Side-chain replacements in a minibinder against a bacterial DUF6278 family protein

The target was a bacterial DUF6278 family protein: MSNINSSRRHRRKHGTARGVAVFGTSGFADDSQGLTDLLGRHERLIGWMRAAGLDLEVSAAGLQTVDAMVGTWRDDPIVAPGLTNDVGIFLGDVMVHEISGARWHVWPNGHPVIRLADGKEIDVTAQTSTRVRKGRPHLNAILDQAAAAAKARERTVGGVGRSFG

The starting binder was: SPKELFKKLAETVKDPEKRKQFLEELNSPSSRGYQVGFGFFLLFYLRKKGLVSPEDAKILQDYIIELENQ

Structure prediction before any mutation:
Amino acid sequence: MSNINSSRRHRRKHGTARGVAVFGTSGFADDSQGLTDLLGRHERLIGWMRAAGLDLEVSAAGLQTVDAMVGTWRDDPIVAPGLTNDVGIFLGDVMVHEISGARWHVWPNGHPVIRLADGKEIDVTAQTSTRVRKGRPHLNAILDQAAAAAKARERTVGGVGRSFG
Amino acid sequence: SPKELFKKLAETVKDPEKRKQFLEELNSPSSRGYQVGFGFFLLFYLRKKGLVSPEDAKILQDYIIELENQ
């Protein structure tokens, strides 16, 4: 007979590998509870940066500082998986802070994404993983692309400027 | 204990501001995630400065990994 217990362990393992774990099933995906859990999940990055003598600022400047330090740890197979996920969560926090209408959304499987006002989703942990593995695009370029996409949709949907010239 | 080993090795850090910072943080209450991240950087720093033996580095690495899995 098949072993169902590995499926439940897979959800927890997948959450750990992405650094985000939704403990339990649905209902935990609302903004306030999901945000609380996500803040706890990037604490490894906070501790790392603090040990380096730096405070983590939720801003484009803080993101640039984090990006500049990726090279210190990206090749360490013990450290890199956890820090990569935490950096992805931090990128998402910066997007929520810097991009009007951007918010956290958590898929039913516990995977967090940034949802823009028009419903477009940005998989910040996956994009961060690519940056860590390949060296590019830099995190601030990812932020800028998301901000540009949000502005382009605002002009189209807003329509307000078209009336008054 | 591994935490006392961290403190012992942090005391050998020559940079007085880094030494003070590391010791203060090691004595401060903090979340498990924070301790994992801080511990990994401190271990990286000690290795880079030649202040930790391979044997002690393994003890500290295993401690941090165990901490993360709690």
């Amino acid at each position: 007979m098949s072993n169902i217990n590995s499926s439940r362990r897979h959800r927890r393992k997948h959450g750990t590998a992405r650094g985000v774990a939704v403990f339990g099933t649905s209902g935990f995906a609302d903004d306030s509870q999901g945000l609380t859990d996500l803040l706890g999940r990037h604490e490894r990055l906070i501790g790392w940066m603090r040990a380096a003598g730096l405070d983590l600022e939720v801003s484009a400047a803080g993101l640039q500082t984090v990006d500049a330090m990726v090279g210190t740890w990206r090749d360490d197979p013990i450290v890199a998986p956890g820090l990569t996920n935490d950096v992805g969560i931090f990128l998402g926090d910066v997007m929520v802070h810097e991009i009007s209408g951007a918010r956290w959304h958590v898929w039913p499987n516990g995977h967090p994404v940034i949802r823009l006002a028009d419903g477009k989703e940005i998989d910040v942990t996956a994009q961060t993983s690519t940056r860590v593995r390949k060296g590019r695009p830099h995190l601030n370029a990812i932020l800028d692309q998301a901000a540009a996409a949000a502005k382009a949709r605002e002009r189209t949907v807003g329509g307000v400027g078209r009336s008054f010239g | 204990s591994p935490k006392e080993l961290f403190k012992k090795l942090a005391e050998t850090v020559k940079d007085p501001e880094k030494r003070k910072q590391f010791l203060e943080e090691l004595n401060s209450p903090s979340s498990r995630g924070y301790q994992v991240g801080f511990g990994f950087f401190l271990l990286f720093y000690l290795r880079k400065k030649g202040l930790v033996s391979p044997e002690d580095a393994k003890i500290l690495q295993d401690y941090i990994i165990e901490l993360e899995n709690q």

All structures and binding effects described here came from computation, and none was measured.

1. Assuming the binder acquired Gln21 to Ala and Arg47 to Phe, the complex was predicted to be far less stable. Gln21 had hydrogen-bonded to the backbone of target Arg50 and Ala51, while binder Arg47 only grazed target Asp76. Alanine cannot make those side-chain bonds, but the candidate had no reliable docking position, and neither replacement could be blamed alone.

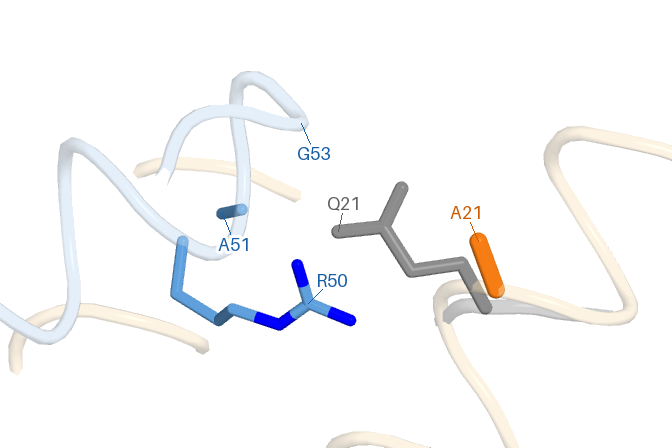
Gln21 to Ala overlaid on the parent pose near target Arg50, Ala51 and Gly53, with the old side chain gray, the new one orange and target residues blue. Each close-up shows one of several predicted models, with close polar atoms joined by dashes; some don't hold up in repeat predictions, and the text doesn't count them.

2. When Phe22 to Tyr and Phe38 to Leu were introduced into the starting binder, the modelled complex was much weaker. Both rings had rested on target Ala51, with Phe38 also covering target Gly47. The new contacts were uncertain, but an added hydroxyl or the loss of a flat ring may have spoiled the fit over these small residues.

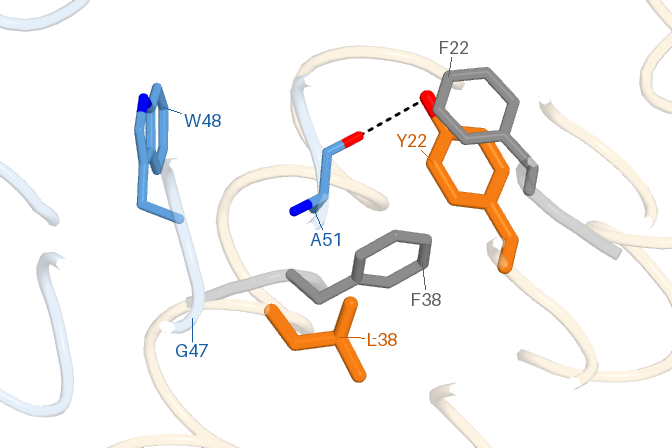
Phe22 to Tyr and Phe38 to Leu, with target Gly47, Trp48 and Ala51.

3. Ser31 to Tyr, Val36 to Gln and Phe41 to His amounted to a large predicted downgrade to binding. Ser31 had hydrogen-bonded to target Glu43, Val36 had leaned on target Arg44, and Phe41 had packed against target Trp48, Ala51 and Ala52. No clear pose emerged, perhaps because a small hydrogen-bonding residue became bulky while two nonpolar contacts turned polar.

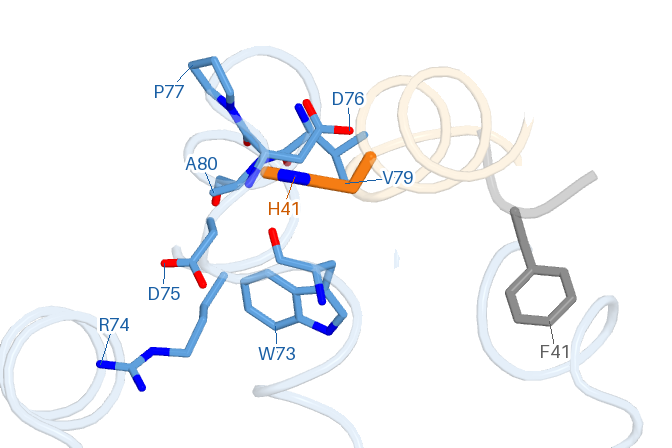
Phe41 to His overlaid on the parent pose, with target residues including Trp73, Asp76 and Val79.

4. The computed binding outcome for Tyr34 to Phe, Phe41 to Leu and Ile65 to Val, compared with the parent sequence, was a heavy loss. Tyr34 had covered target Ile46, Gly47 and Arg50, Phe41 had sat against target Trp48, and Ile65 had touched target Ile78. Each replacement looked conservative, but all removed atoms, and the combined trimming may explain why the binder could not be placed reliably.

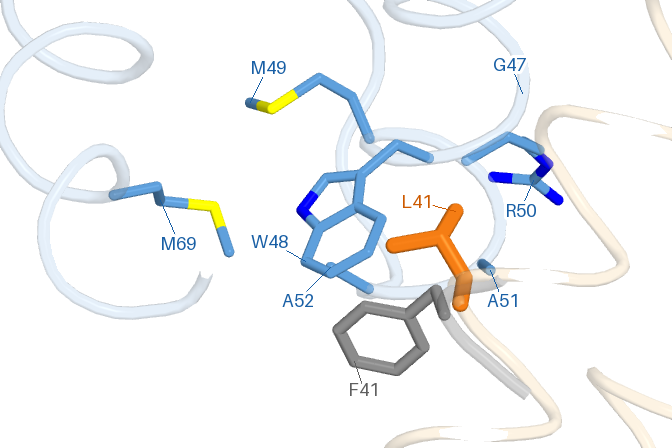
Phe41 to Leu overlaid on the parent pose, near target Trp48, Ala51 and Ala52.

5. If Gly37 to Gln, Phe38 to Asn and Phe44 to Gln were made, binding was expected to be badly compromised. All three lay in the binder's third helix, where Gly37 had brushed target Arg44, Gly47 and Trp48, Phe38 had covered target Gly47 and Ala51, and Phe44 had met target Thr72. No dependable contacts replaced these. Crowding at the glycine and the loss of two rings were both plausible causes.

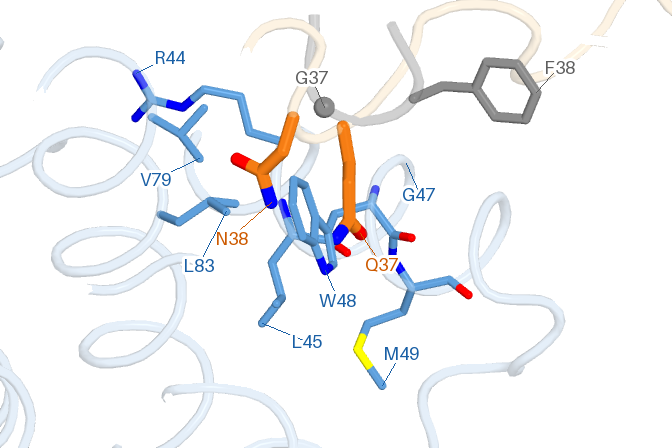
Gly37 to Gln and Phe38 to Asn overlaid on the parent pose, near target Arg44, Gly47 and Trp48.

6. With Phe38 to Glu alone, the complex was predicted to be much less stable, and its geometry was unresolved. The ring's partners, target Gly47 and Ala51, offered a flat stretch of helix with no charged side chain. A carboxylate there would probably shed water and get little in return.

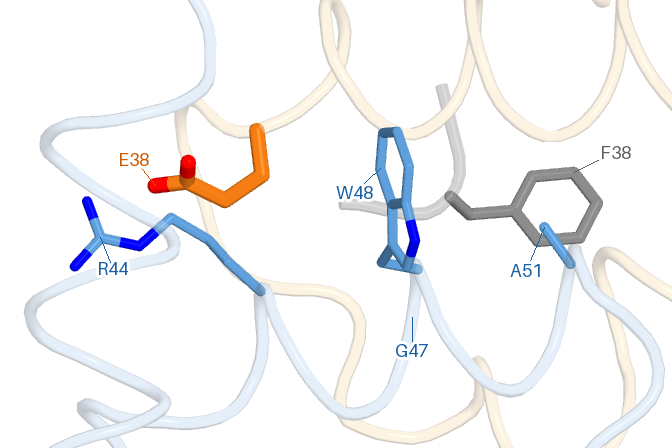
Phe38 to Glu overlaid on the parent pose, with target Arg44, Gly47, Trp48 and Ala51.

7. When Glu25 to Trp, Phe41 to Thr and Phe44 to Ser were introduced, the computed complex was far weaker and lacked a convincing arrangement. Glu25, in the binder's second helix, had formed a salt bridge with target Arg50, which tryptophan cannot do. The two small alcohols were also unlikely to fill the space the rings had occupied against target Trp48 and Thr72.

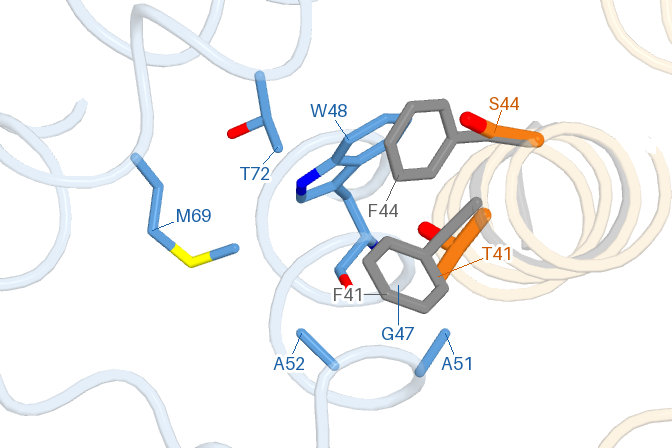
Phe41 to Thr and Phe44 to Ser overlaid on the parent pose, near target Trp48, Ala51, Ala52 and Thr72.

8. Lys18 to Ala, Ile65 to Leu and Glu68 to Arg came out as a steep downgrade in predicted binding. Lys18 had hydrogen-bonded to the backbone of target Ala52, Ile65 had contacted target Ile78, and Glu68 had formed a salt bridge with target Arg44. The charge reversal was a natural suspect, although this candidate gave no trustworthy pose and could not separate the three effects.

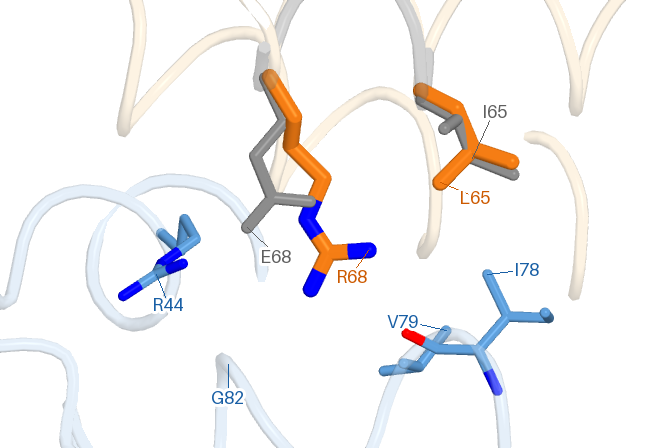
Glu68 to Arg and Ile65 to Leu overlaid on the parent pose, near target Arg44, Ile78 and Val79.

9. Against the parent sequence, the modelled binding outcome for Phe38 to His was a large loss. Histidine kept a flat ring, yet it found no definite seat on target Gly47 and Ala51. Because it is smaller and more polar than phenylalanine, this suggested that the patch needed a broad nonpolar face, in agreement with the glutamate result.

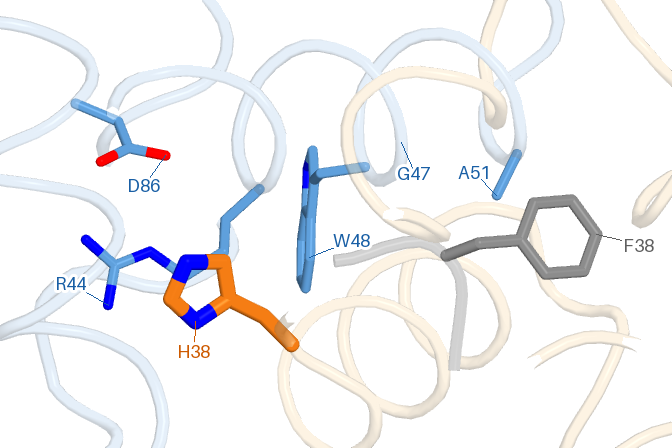
Phe38 to His overlaid on the parent pose, near target Gly47, Trp48 and Ala51.

10. If Glu68 to Arg were made by itself, binding was predicted to be severely compromised. This fourth-helix position had paired with target Arg44, so the replacement probably turned attraction into repulsion, though the new contacts could not be established. The reversal was therefore enough to cause a loss like that of candidate 8, without showing whether the other two replacements were harmless.

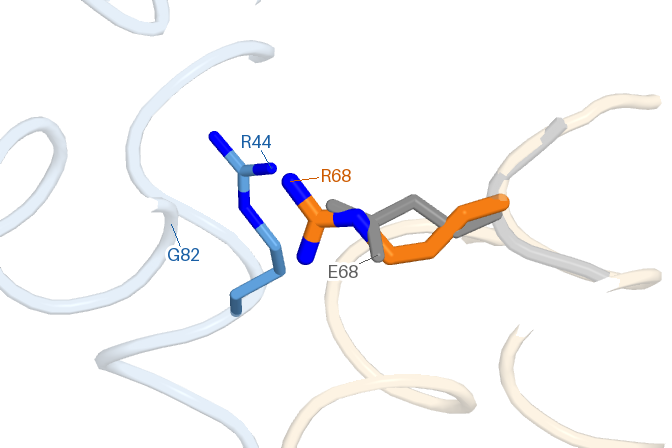
Glu68 to Arg overlaid on the parent pose, with target Arg44 and Gly82.

11. Assuming the binder took Glu68 to Met, the complex was expected to be far less stable. Methionine is long and uncharged, so it could neither repel target Arg44 nor keep the salt bridge, and it gave no settled pose. Together with the arginine result, this implied that the negative charge itself mattered.

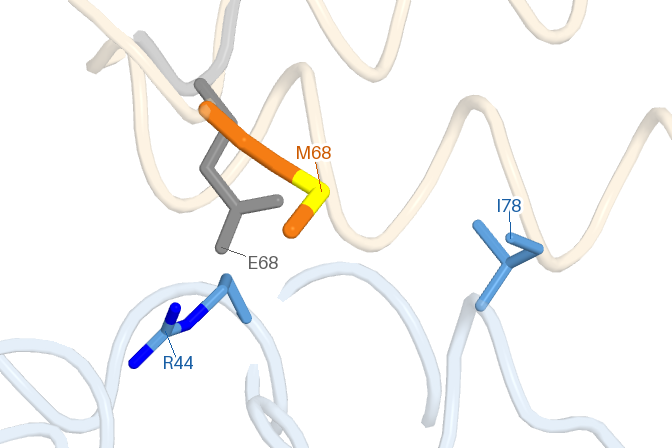
Glu68 to Met overlaid on the parent pose, with target Arg44 and Ile78.

12. When Phe38 to Met, Phe40 to Trp and Phe41 to Met were introduced, the predicted complex was much weaker, with its contacts left in doubt. Phe40 had nestled against target Trp48, Ile78 and Val79, while the other two rings shared target Ala51. All three positions stayed hydrophobic, so size and shape probably counted somewhere in this cluster.

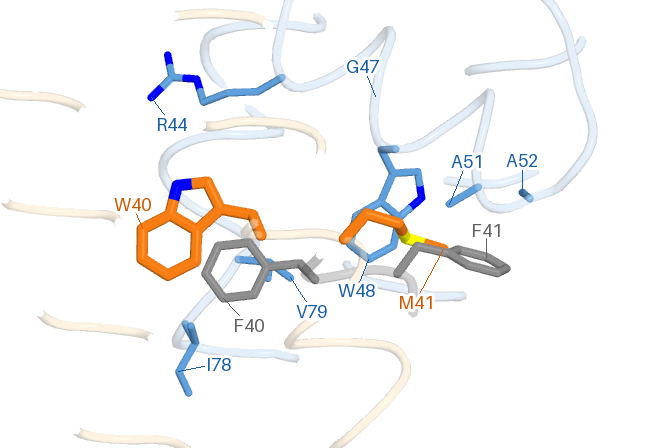
Phe40 to Trp and Phe41 to Met, near target Trp48, Ala51, Ile78 and Val79.

13. Ser31 to Asp with Val36 to Trp was a major downgrade in computed binding. Aspartate may have repelled target Glu43, which the loop serine had hydrogen-bonded, and tryptophan may have been too large for valine's place against target Arg44. There was no reliable structure to check either idea. The parent sequence was still the starting binder.

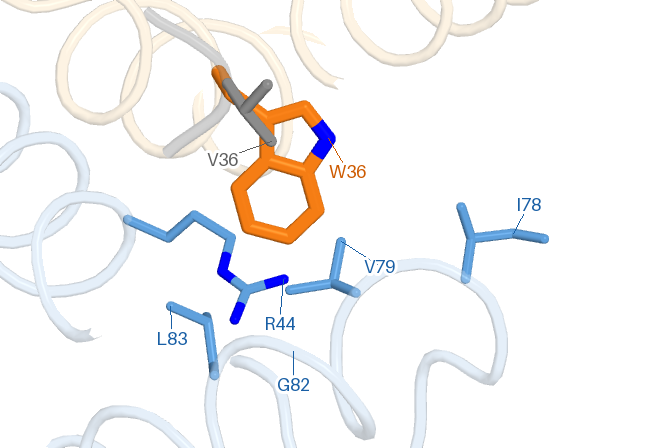
Val36 to Trp overlaid on the parent pose, near target Arg44, Ile78 and Val79.

14. The predicted binding outcome for Gln21 to Asn, relative to the parent sequence, was a gain. This second-helix residue kept its hydrogen bonds to the backbone of target Arg50 and Ala51 and added bonding to the Arg50 side chain. Being one methylene shorter presumably positioned the amide better. Asn21 was carried forward.

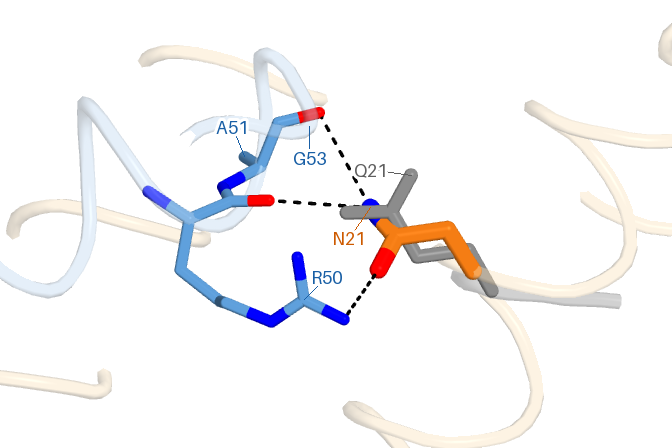
Gln21 to Asn, with target Arg50, Ala51 and Gly53.

15. If Ser30 to Met were made in the new parent sequence, binding was expected to be essentially untouched. Neither side chain at this binder loop position stayed in contact with the target, so the extra hydrophobic surface apparently had nothing to engage. Ser30 was retained.

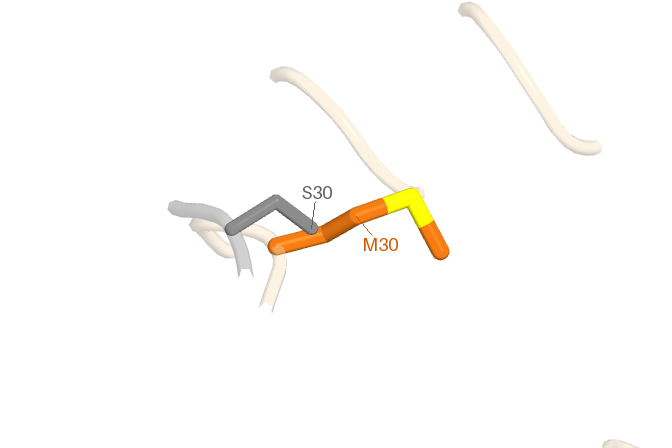
Ser30 to Met, with no target residue near enough to draw.

16. Once the binder acquired Tyr34 to Glu, Phe40 to Tyr and Lys49 to Asn, the complex was predicted to be more stable. The pose shifted, and Glu34 lay against target Glu43 and Ile46, whereas the tyrosine had covered target Ile46, Gly47 and Arg50. Tyr40 kept the packing with target Trp48, Ile78 and Val79, and binder position 49 had no lasting contact before or after. These contacts did not explain the gain, especially as binder Asn21 lost its bond to the side chain of target Arg50. All three replacements entered the parent sequence, with none credited individually.

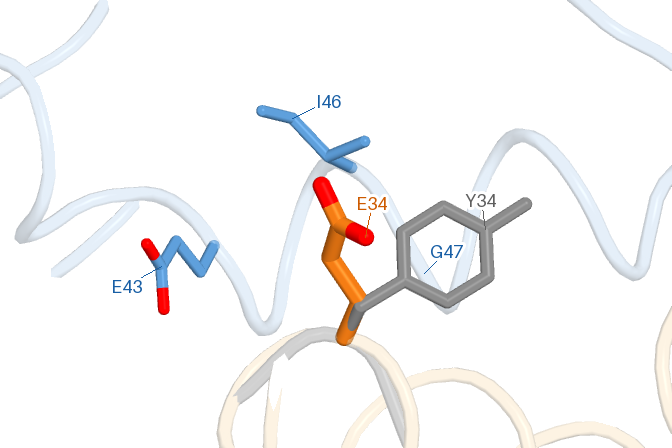
Tyr34 to Glu, with the previous binder overlaid on the new pose beside target Glu43, Ile46 and Gly47.

17. When Gly33 to Met and Tyr63 to Lys were introduced, the modelled complex was tighter. Gly33, in the binder's third helix, had hardly reached target Glu43 and Arg44, but methionine packed against both. Binder position 63 made no persistent target contact in either form. The added packing seemed the likelier explanation, but the two replacements were not tested separately, and both were kept.

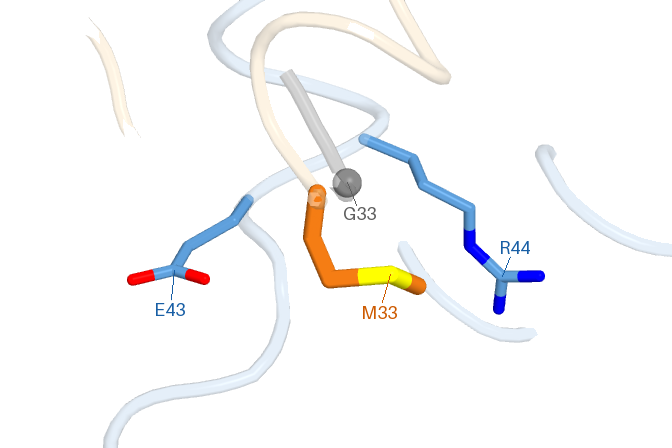
Gly33 to Met, with target Glu43 and Arg44.

18. Met33 to Ile, Tyr40 to Lys and Phe41 to Ser added up to a large predicted downgrade, with no well-defined complex. Two rings that had pressed against target Trp48 gave way to a charged chain and a small alcohol, which probably stripped much of the nonpolar packing. Branched isoleucine may also have lacked methionine's reach toward target Glu43 and Arg44.

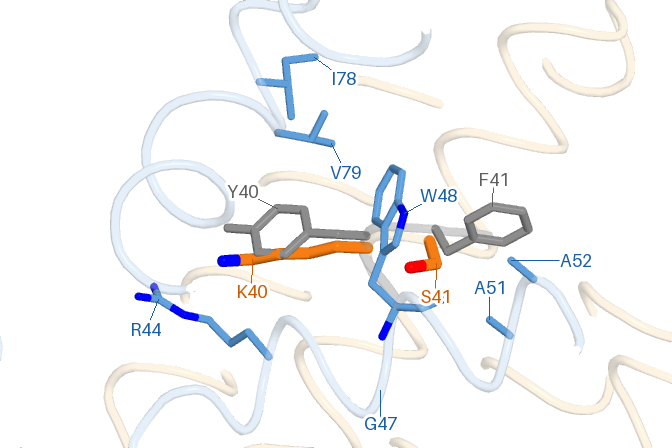
Tyr40 to Lys and Phe41 to Ser overlaid on the parent pose, near target Trp48, Ala51, Ile78 and Val79.

19. For Tyr40 to His, the computed binding outcome against the parent sequence was a severe loss, and the binder's placement became uncertain. Phenylalanine and tyrosine had both fitted against target Trp48, Ile78 and Val79. Histidine's smaller, more polar ring was probably a poor match for that hydrophobic patch.

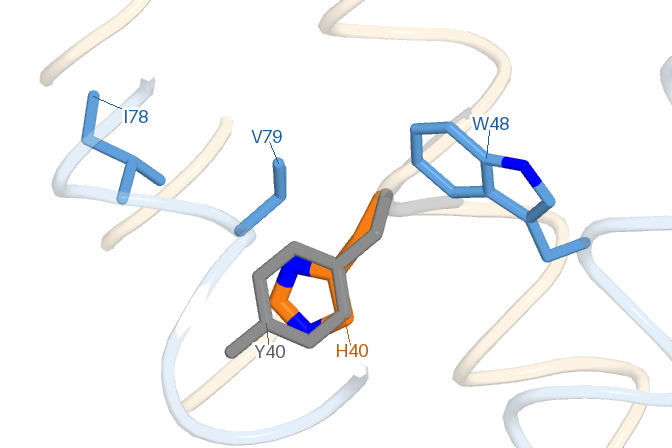
Tyr40 to His overlaid on the parent pose, with target Trp48, Ile78 and Val79.

The best design was candidate 17, which was predicted to bind far better than the starting binder. It carried Gln21 to Asn, Gly33 to Met, Tyr34 to Glu, Phe40 to Tyr, Lys49 to Asn and Tyr63 to Lys.

Its sequence was: SPKELFKKLAETVKDPEKRKNFLEELNSPSSRMEQVGFGYFLLFYLRKNGLVSPEDAKILQDKIIELENQ

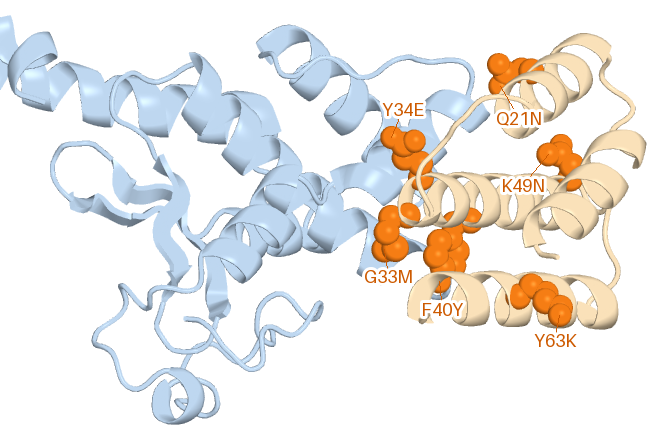
The whole final complex, with the target pale blue, the binder pale orange and the side chains that differ from the start as orange spheres.

Overall, the predictions favored large aromatic side chains on the binder's third helix. In the final model, Phe38 sat on target Ala51, Tyr40 on target Trp48, Ile78 and Val79, and Phe41 on target Trp48, Ala51 and Ala52. Phe44 spanned target Trp48, Thr72, Trp73, Asp76 and Val79. Single replacements supported the importance of binder positions 38 and 40, whereas 41 and 44 were only changed in combinations.

Around that core, the predictions favored an acid at binder position 68 to pair with target Arg44, and a short amide at 21 for the backbone of target Arg50 and Ala51. The final model also had binder Ser31 hydrogen-bonded to target Glu43, binder Met33 against target Glu43 and Arg44, and binder Arg47 in a salt bridge with target Asp76, although none was tested alone. Binder Glu34 sat close to the like charge of target Glu43, so its own value remained uncertain. The predictions argued most clearly against histidine at binder positions 38 or 40, an acid at 38, and removing or reversing the negative charge at 68.